Student: The target is a Streptomyces protein of peptidase inhibitor family I36.

Target sequence: MKFTKSTKPGKPGTGKARLRPLAAALLTLSATAALTATGAGTAAADVNQCPPGEFCLWEHSSFTGRFAYSSEPQANVGDHMNDRLTSYWNRTNNWISLYDDSNFSGCLISISPGSRISAIPSWANDLTTSFRPGNFCRWTG

Starting minibinder: GIEFIPLEGGLIFREERTSKKGNRYLITVTLIDGDYFVAVRDIKEGTTLKYQFATEKEAKELIEEVLQ

Predicted complex (target, then binder):
């Protein structure tokens, strides 16, 4: 099933022991969600690692692969995350606009508050270099 | 190198480093319940991108990539 869509050539997807940083999500929320208790969530698509109030991005589809998050503008996500965004969850209360180039240039898409997708459209996939709060790219594509 | 050493309160790494491309970062790693939380702060932009890893190896690999 899922070969994470391997849309990213060269990204090892499965089987190689990504035994899940689920505990992090559990622990960061222990102040709030400790009631739900325990670190279930493991290797399977662990969207729950995305903290409330953050914009979350994953390297592979279905919320897998390298996981990064921020609630701040990112003028350059750096070579270590550049052009890798494939799935996302906007847990902020703001629109988030994605850009193909650094410094918020080259609009790709704007993501409404709360929006989550397991695979960003192919024309925007693996292109994101910067992002910031705001609805600046709503009709791109 | 990158050596994770217990510092305080789960913090195991906090260093300002300059990448080979000349970018300055403040890199912080905190170990909480076996997970490695890496915060990469771009000094020039004043913003931080955060990551989570289940293993020390992954966290170190991320940092090495940042510093390329």
């Amino acid at each position: 099933m899922k070969f994470t869509k391997s849309t990213k050539p060269g990204k090892p997807g499965t089987g190689k022991a990504r035994l899940r940083p689920l505990a992090a999500a559990l622990l960061t929320l222990s102040a709030t969600a400790a009631l739900t208790a325990t670190g279930a969530g493991t290797a399977a698509a662990d969207v729950n690692q995305c903290p409330p109030g953050e914009f979350c991005l994953w390297e592979h589809s279905s919320f897998t692969g390298r996981f990064a998050y921020s609630s701040e503008p990112q003028a350059n996500v750096g070579d270590h995350m550049n052009d890798r965004l494939t799935s996302y969850w906007n847990r902020t209360n703001n629109w988030i606009s994605l850009y193909d180039d650094s410094n918020f240039s080259g609009c790709l898409i704007s993501i409404s508050p709360g929006s989550r997708i397991s695979a960003i459209p192919s024309w925007a996939n693996d292109l994101t270099t910067s992002f910031r709060p705001g609805n600046f790219c709503r009709w791109t594509g | 190198g990158i050596e994770f050493i217990p510092l305080e309160g789960g913090l195991i790494f906090r260093e300002e480093r300059t990448s080979k491309k000349g970018n300055r970062y403040l890199i912080t790693v905190t170990l909480i319940d076996g997970d490695y939380f890496v915060a990469v702060r771009d000094i020039k932009e004043g913003t931080t991108l955060k990551y989570q890893f289940a293993t020390e190896k992954e966290a170190k690999e991320l940092i090495e990539e940042v510093l390329q």

All structures and outcomes here are computed predictions, untested by experiment. What does the binder mutation E58D do?

Tutor: Predicted binding is unchanged, so the start remains the reference, our best design so far. This helix position keeps its negative charge, and neither side chain steadily contacts the target.

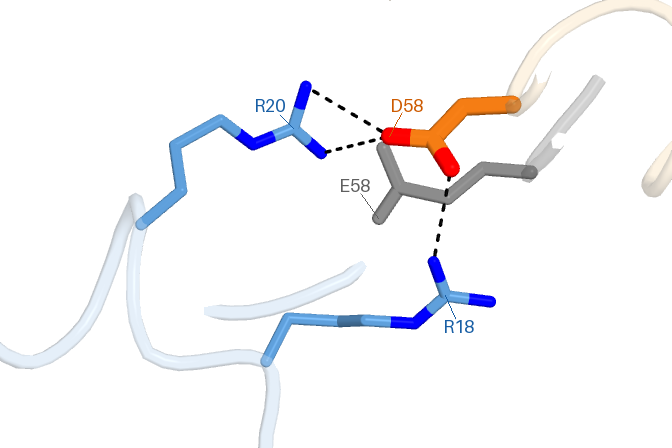
E58D near target R18 and R20, with the old side chain gray, the new one orange and target residues blue. The close-ups each come from a single predicted structure, whose polar contacts are dashed; the text goes by what most predictions agree on, which may be fewer bonds.

Student: What about F37Q?

Tutor: Predicted affinity rises, and this variant becomes the reference. On strand 4's neighbor in sequence, strand 3, phenylalanine only grazes target Y69, whereas glutamine hydrogen-bonds to it. The pose also shifts, bringing binder Y51 against target M81, so either contact could contribute.

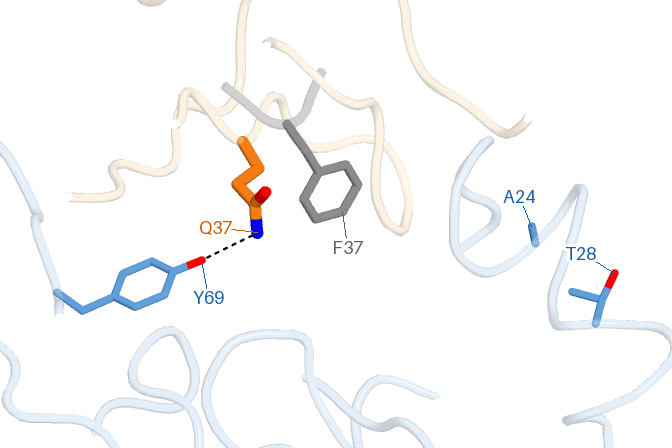
F37Q with target A24, T28 and Y69.

Student: With Q37 in place, what does L31K do?

Tutor: Computed binding stays level, and the mutation is not kept. Neither leucine nor lysine at this strand 2 position makes a lasting target contact.

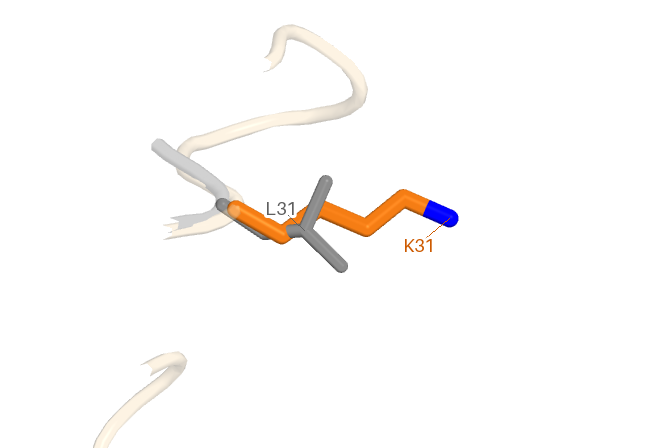
L31K, with the old binder overlaid on the new pose and no target residue close enough to draw.

Student: And Q52E?

Tutor: Predicted affinity is about the same, so Q52 stays. Both side chains rest against target F67 from strand 4. Glutamate adds a hydrogen bond to target Q49 in a shifted pose, without evident benefit.

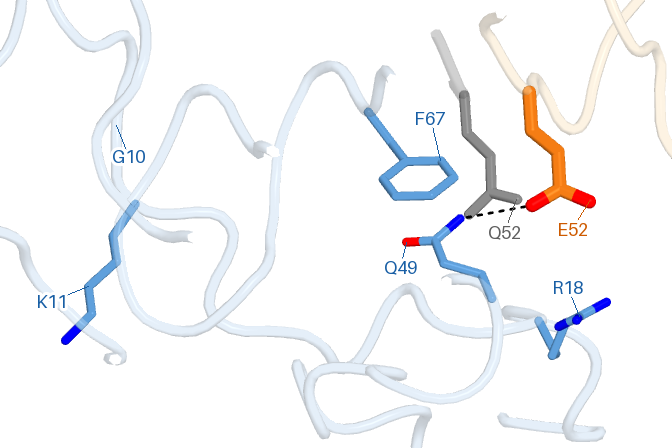
Q52E with target residues including Q49 and F67.

Student: How does L62Q fare?

Tutor: Computed binding goes down. From the helix, leucine lies against target R66 and H80. Glutamine keeps the R66 contact and adds a hydrogen bond there, but leaves H80. As the pose moves, binder E65 meets H80, while binder L49 loses target Y69. A nonpolar side chain probably suits this spot better.

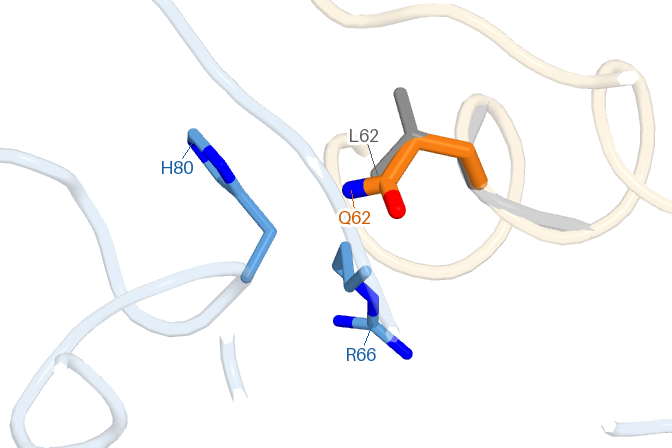
L62Q with target R66 and H80, the old binder overlaid on the new pose.

Student: What happens with K21Y?

Tutor: Predicted binding is unchanged, and the reference stands. The loop lysine forms a salt bridge with target D79, which tyrosine merely brushes in a shifted pose. That charge pair appears dispensable.

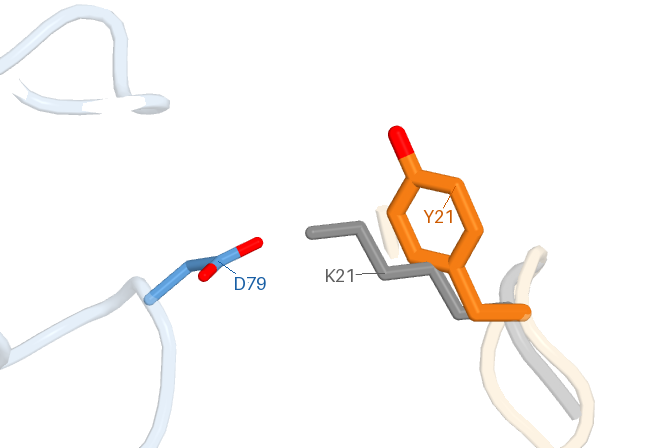
K21Y with target D79, the old binder overlaid on the new pose.

Student: And F53N?

Tutor: Predicted affinity falls sharply, and the binder has no reliable placement. F53, on strand 4, hardly reaches target R66, so its contacts don't explain the loss. The ring may support the binder's own fold.

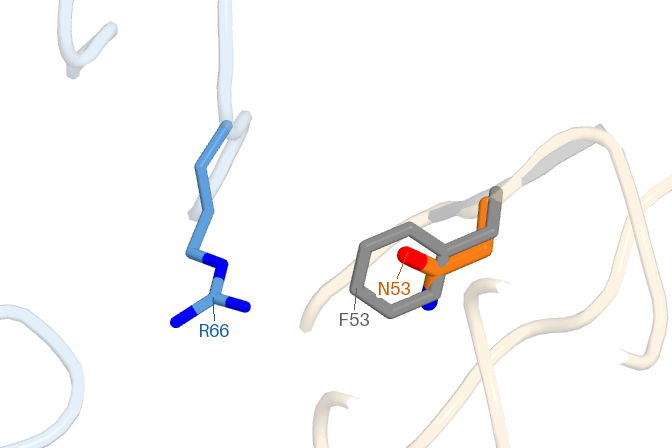
F53N with target R66, the variant overlaid on the earlier pose.

Student: What does G34P do?

Tutor: Computed binding holds steady, so glycine stays. Its faint contact with target R20 disappears with proline, and this loop seems to tolerate the more rigid residue.

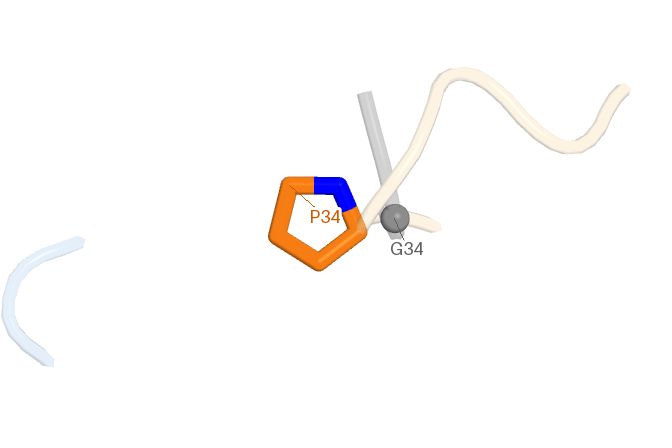
G34P, with the old binder overlaid on the new pose and no target residue close enough to draw.

Student: How about I32Q/K50R/L62V together?

Tutor: Predicted binding is about the same, and none is carried forward. Position 32, on strand 2, has no steady target contact either way. On strand 4, R50 preserves lysine's packing and backbone hydrogen bond with target Y69. V62 retains target R66 but loses H80, so losing H80 may not by itself explain L62Q.

The pose shifts, with binder T47, Q52 and E65 gaining contacts with target P73, Y69 and H80, respectively. Binder Q37 and L49 lose their links to Y69, and binder Y51 leaves target M81. These gains and losses may cancel.

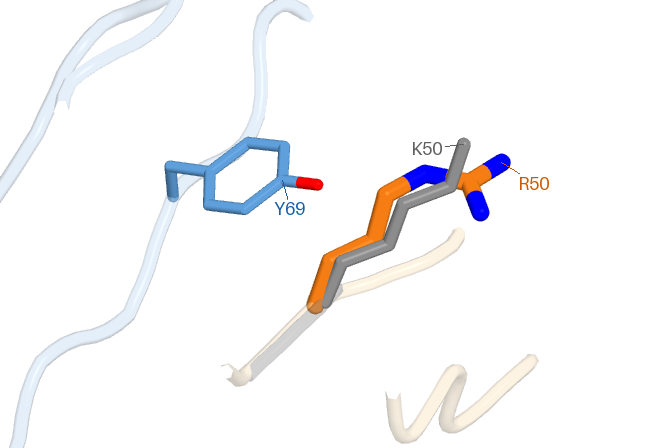
K50R with target Y69, the old binder overlaid on the new pose.

Student: What about V66H?

Tutor: This variant is expected to be a weaker binder. Histidine, like valine, touches target H80 from the helix, but binder L62 loses its own H80 contact. The larger, more polar ring may disturb their shared packing.

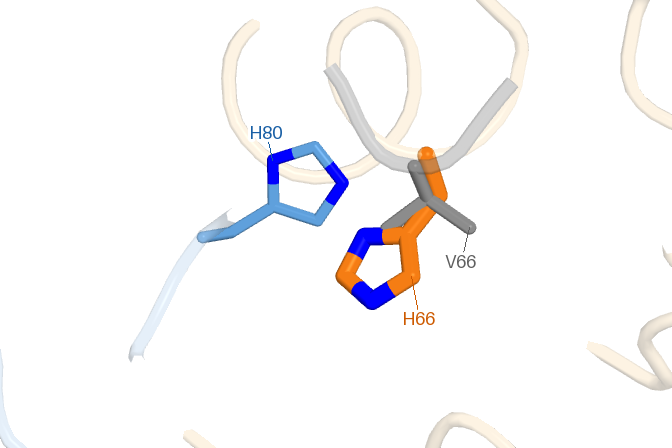
V66H with target H80.

Student: And T30L/K50V/Y51V?

Tutor: Computed binding goes down steeply, leaving no trustworthy pose. In the reference, T30 on strand 2 has no steady target contact, and K50 pairs with target Y69. Y51, on strand 4, nestles among target R66, A68, H80 and M81 and hydrogen-bonds to H80. Valine probably cannot fill that space, though the mutations' effects can't be separated here.

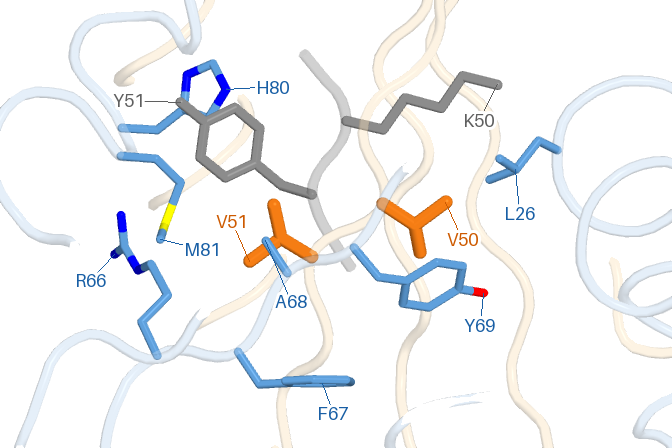
Y51V and K50V with target residues including R66, A68, Y69, H80 and M81.

Student: What does Y51K do alone?

Tutor: Predicted binding is greatly reduced, again without a dependable pose. A flexible, positive chain replaces the ring beside target R66, A68, H80 and M81. Lost packing is a plausible cause, perhaps compounded by repulsion from R66.

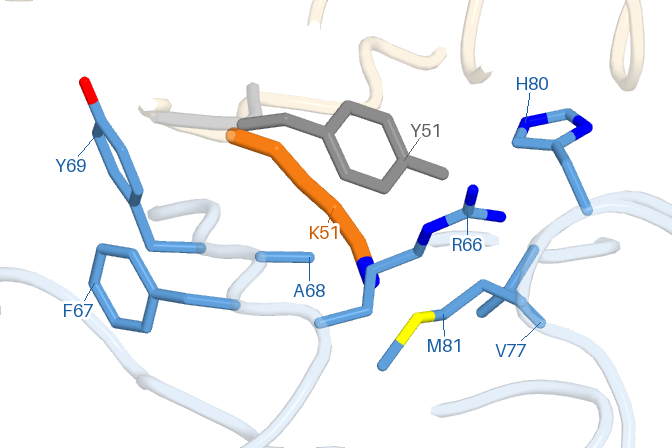
Y51K with target residues including R66, A68, H80 and M81, the variant overlaid on the earlier pose.

Student: How does K21Y/D35Y/L62E fare?

Tutor: It is expected to be a much weaker binder, and its placement is uncertain. The mutations remove the salt bridges from K21 to target D79 and from D35, on strand 3, to target R20. They also put a charge where leucine meets target R66 and H80. K21Y alone is neutral, which points toward the other two without singling either out.

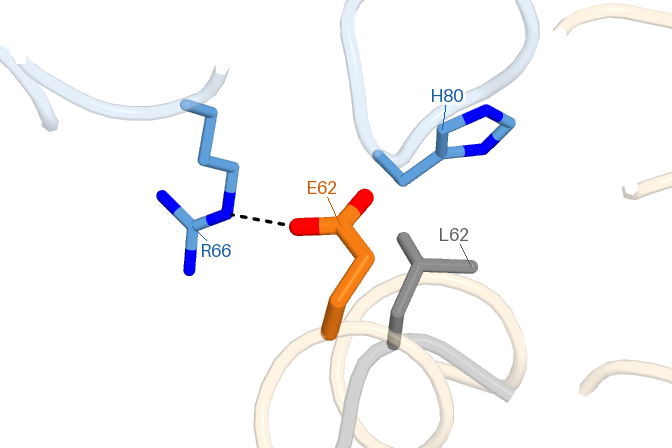
L62E with target R66 and H80.

Student: And F53Q?

Tutor: Predicted affinity falls a long way, with no credible pose. Like asparagine, glutamine replaces a ring that only skims target R66. Both results suggest a structural role for phenylalanine that polar amides cannot fill.

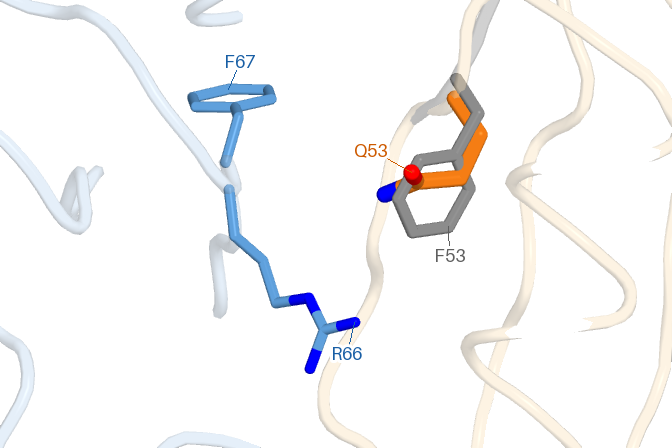
F53Q with target R66 and F67, the variant overlaid on the earlier pose.

Student: What about D33N/T47Y/Y51F?

Tutor: Computed binding goes up, making this the reference. Loop position 33 has no steady target contact before or after. In a shifted pose, Y47 on strand 4 adds target P73 to threonine's contact with E72. F51 gives up the hydrogen bond to target H80 but still fits against R66, A68, H80 and M81, so the hydroxyl appears unnecessary. No single mutation can be credited.

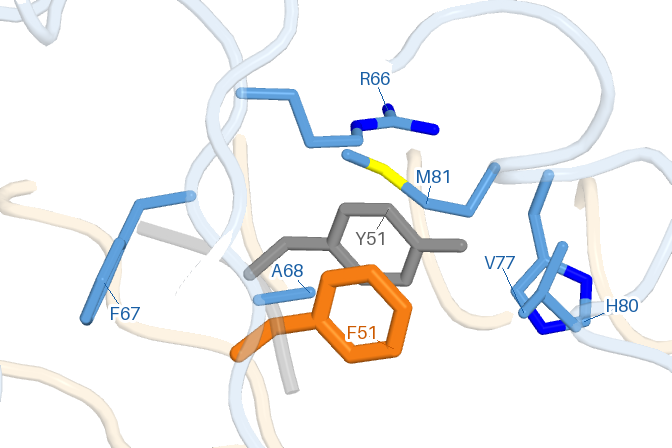
Y51F with target residues including R66, A68, H80 and M81.

Student: What happens with Y47T, restoring threonine?

Tutor: Predicted binding is improved, and this variant becomes the reference. Threonine keeps target E72 and lets go of P73, so the contacts don't explain the gain. Its preference for strands may help. The previous improvement therefore seems to come from D33N, Y51F or both.

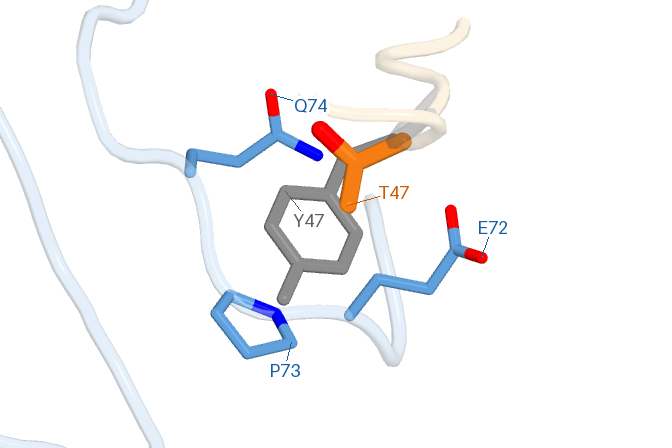
Y47T with target E72, P73 and Q74.

Student: And V66Y?

Tutor: Computed binding goes down sharply. Tyrosine still meets target H80, but the pose shifts. Binder E45 loses target A75, binder L49 loses target Y69, and binder E65 loses its salt bridge to target R84. As with histidine, the ring may be too bulky here.

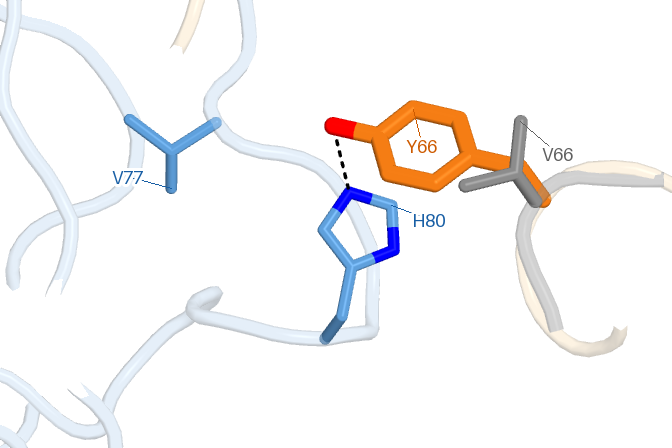
V66Y with target V77 and H80, the old binder overlaid on the new pose.

Student: Which design ranks best overall?

Tutor: The one carrying D33N/F37Q/Y51F. It is expected to be a much stronger binder than the start, and its interface is predicted with confidence.

Final sequence: GIEFIPLEGGLIFREERTSKKGNRYLITVTLINGDYQVAVRDIKEGTTLKFQFATEKEAKELIEEVLQ

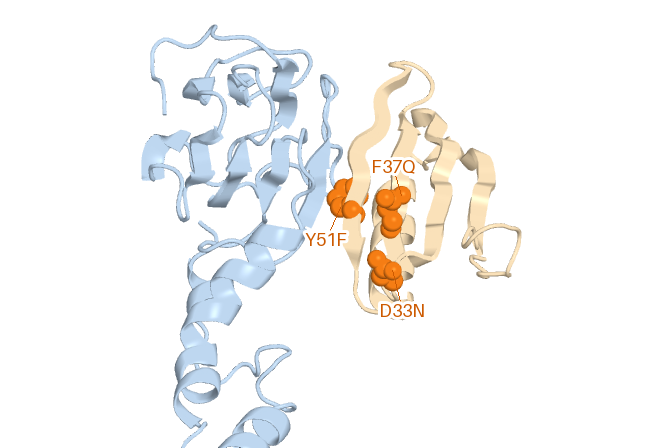
The final complex, with the target pale blue, the binder pale orange and side chains that differ from the start as orange spheres.

Student: What does this target want from a binder?

Tutor: The predictions favor an interface built around binder strand 4. K50 pairs backbone to backbone with target Y69, and T48 makes backbone hydrogen bonds with target S70, E72 and Q74. Nonpolar L49 lies against target A68, Y69, Q74 and V77, while an aromatic ring at binder position 51 covers target R66, A68, H80 and M81.

Around that strand, they favor glutamine at binder position 37, within hydrogen-bonding reach of target Y69, and threonine over tyrosine at 47. On the helix, they favor nonpolar L62 and compact V66 against target H80.

They disfavor lysine at 51, glutamine at 62, bulky rings at 66 and polar amides in place of F53, even though F53 scarcely touches the target. An added hydrogen bond or packing contact does not by itself ensure higher predicted affinity.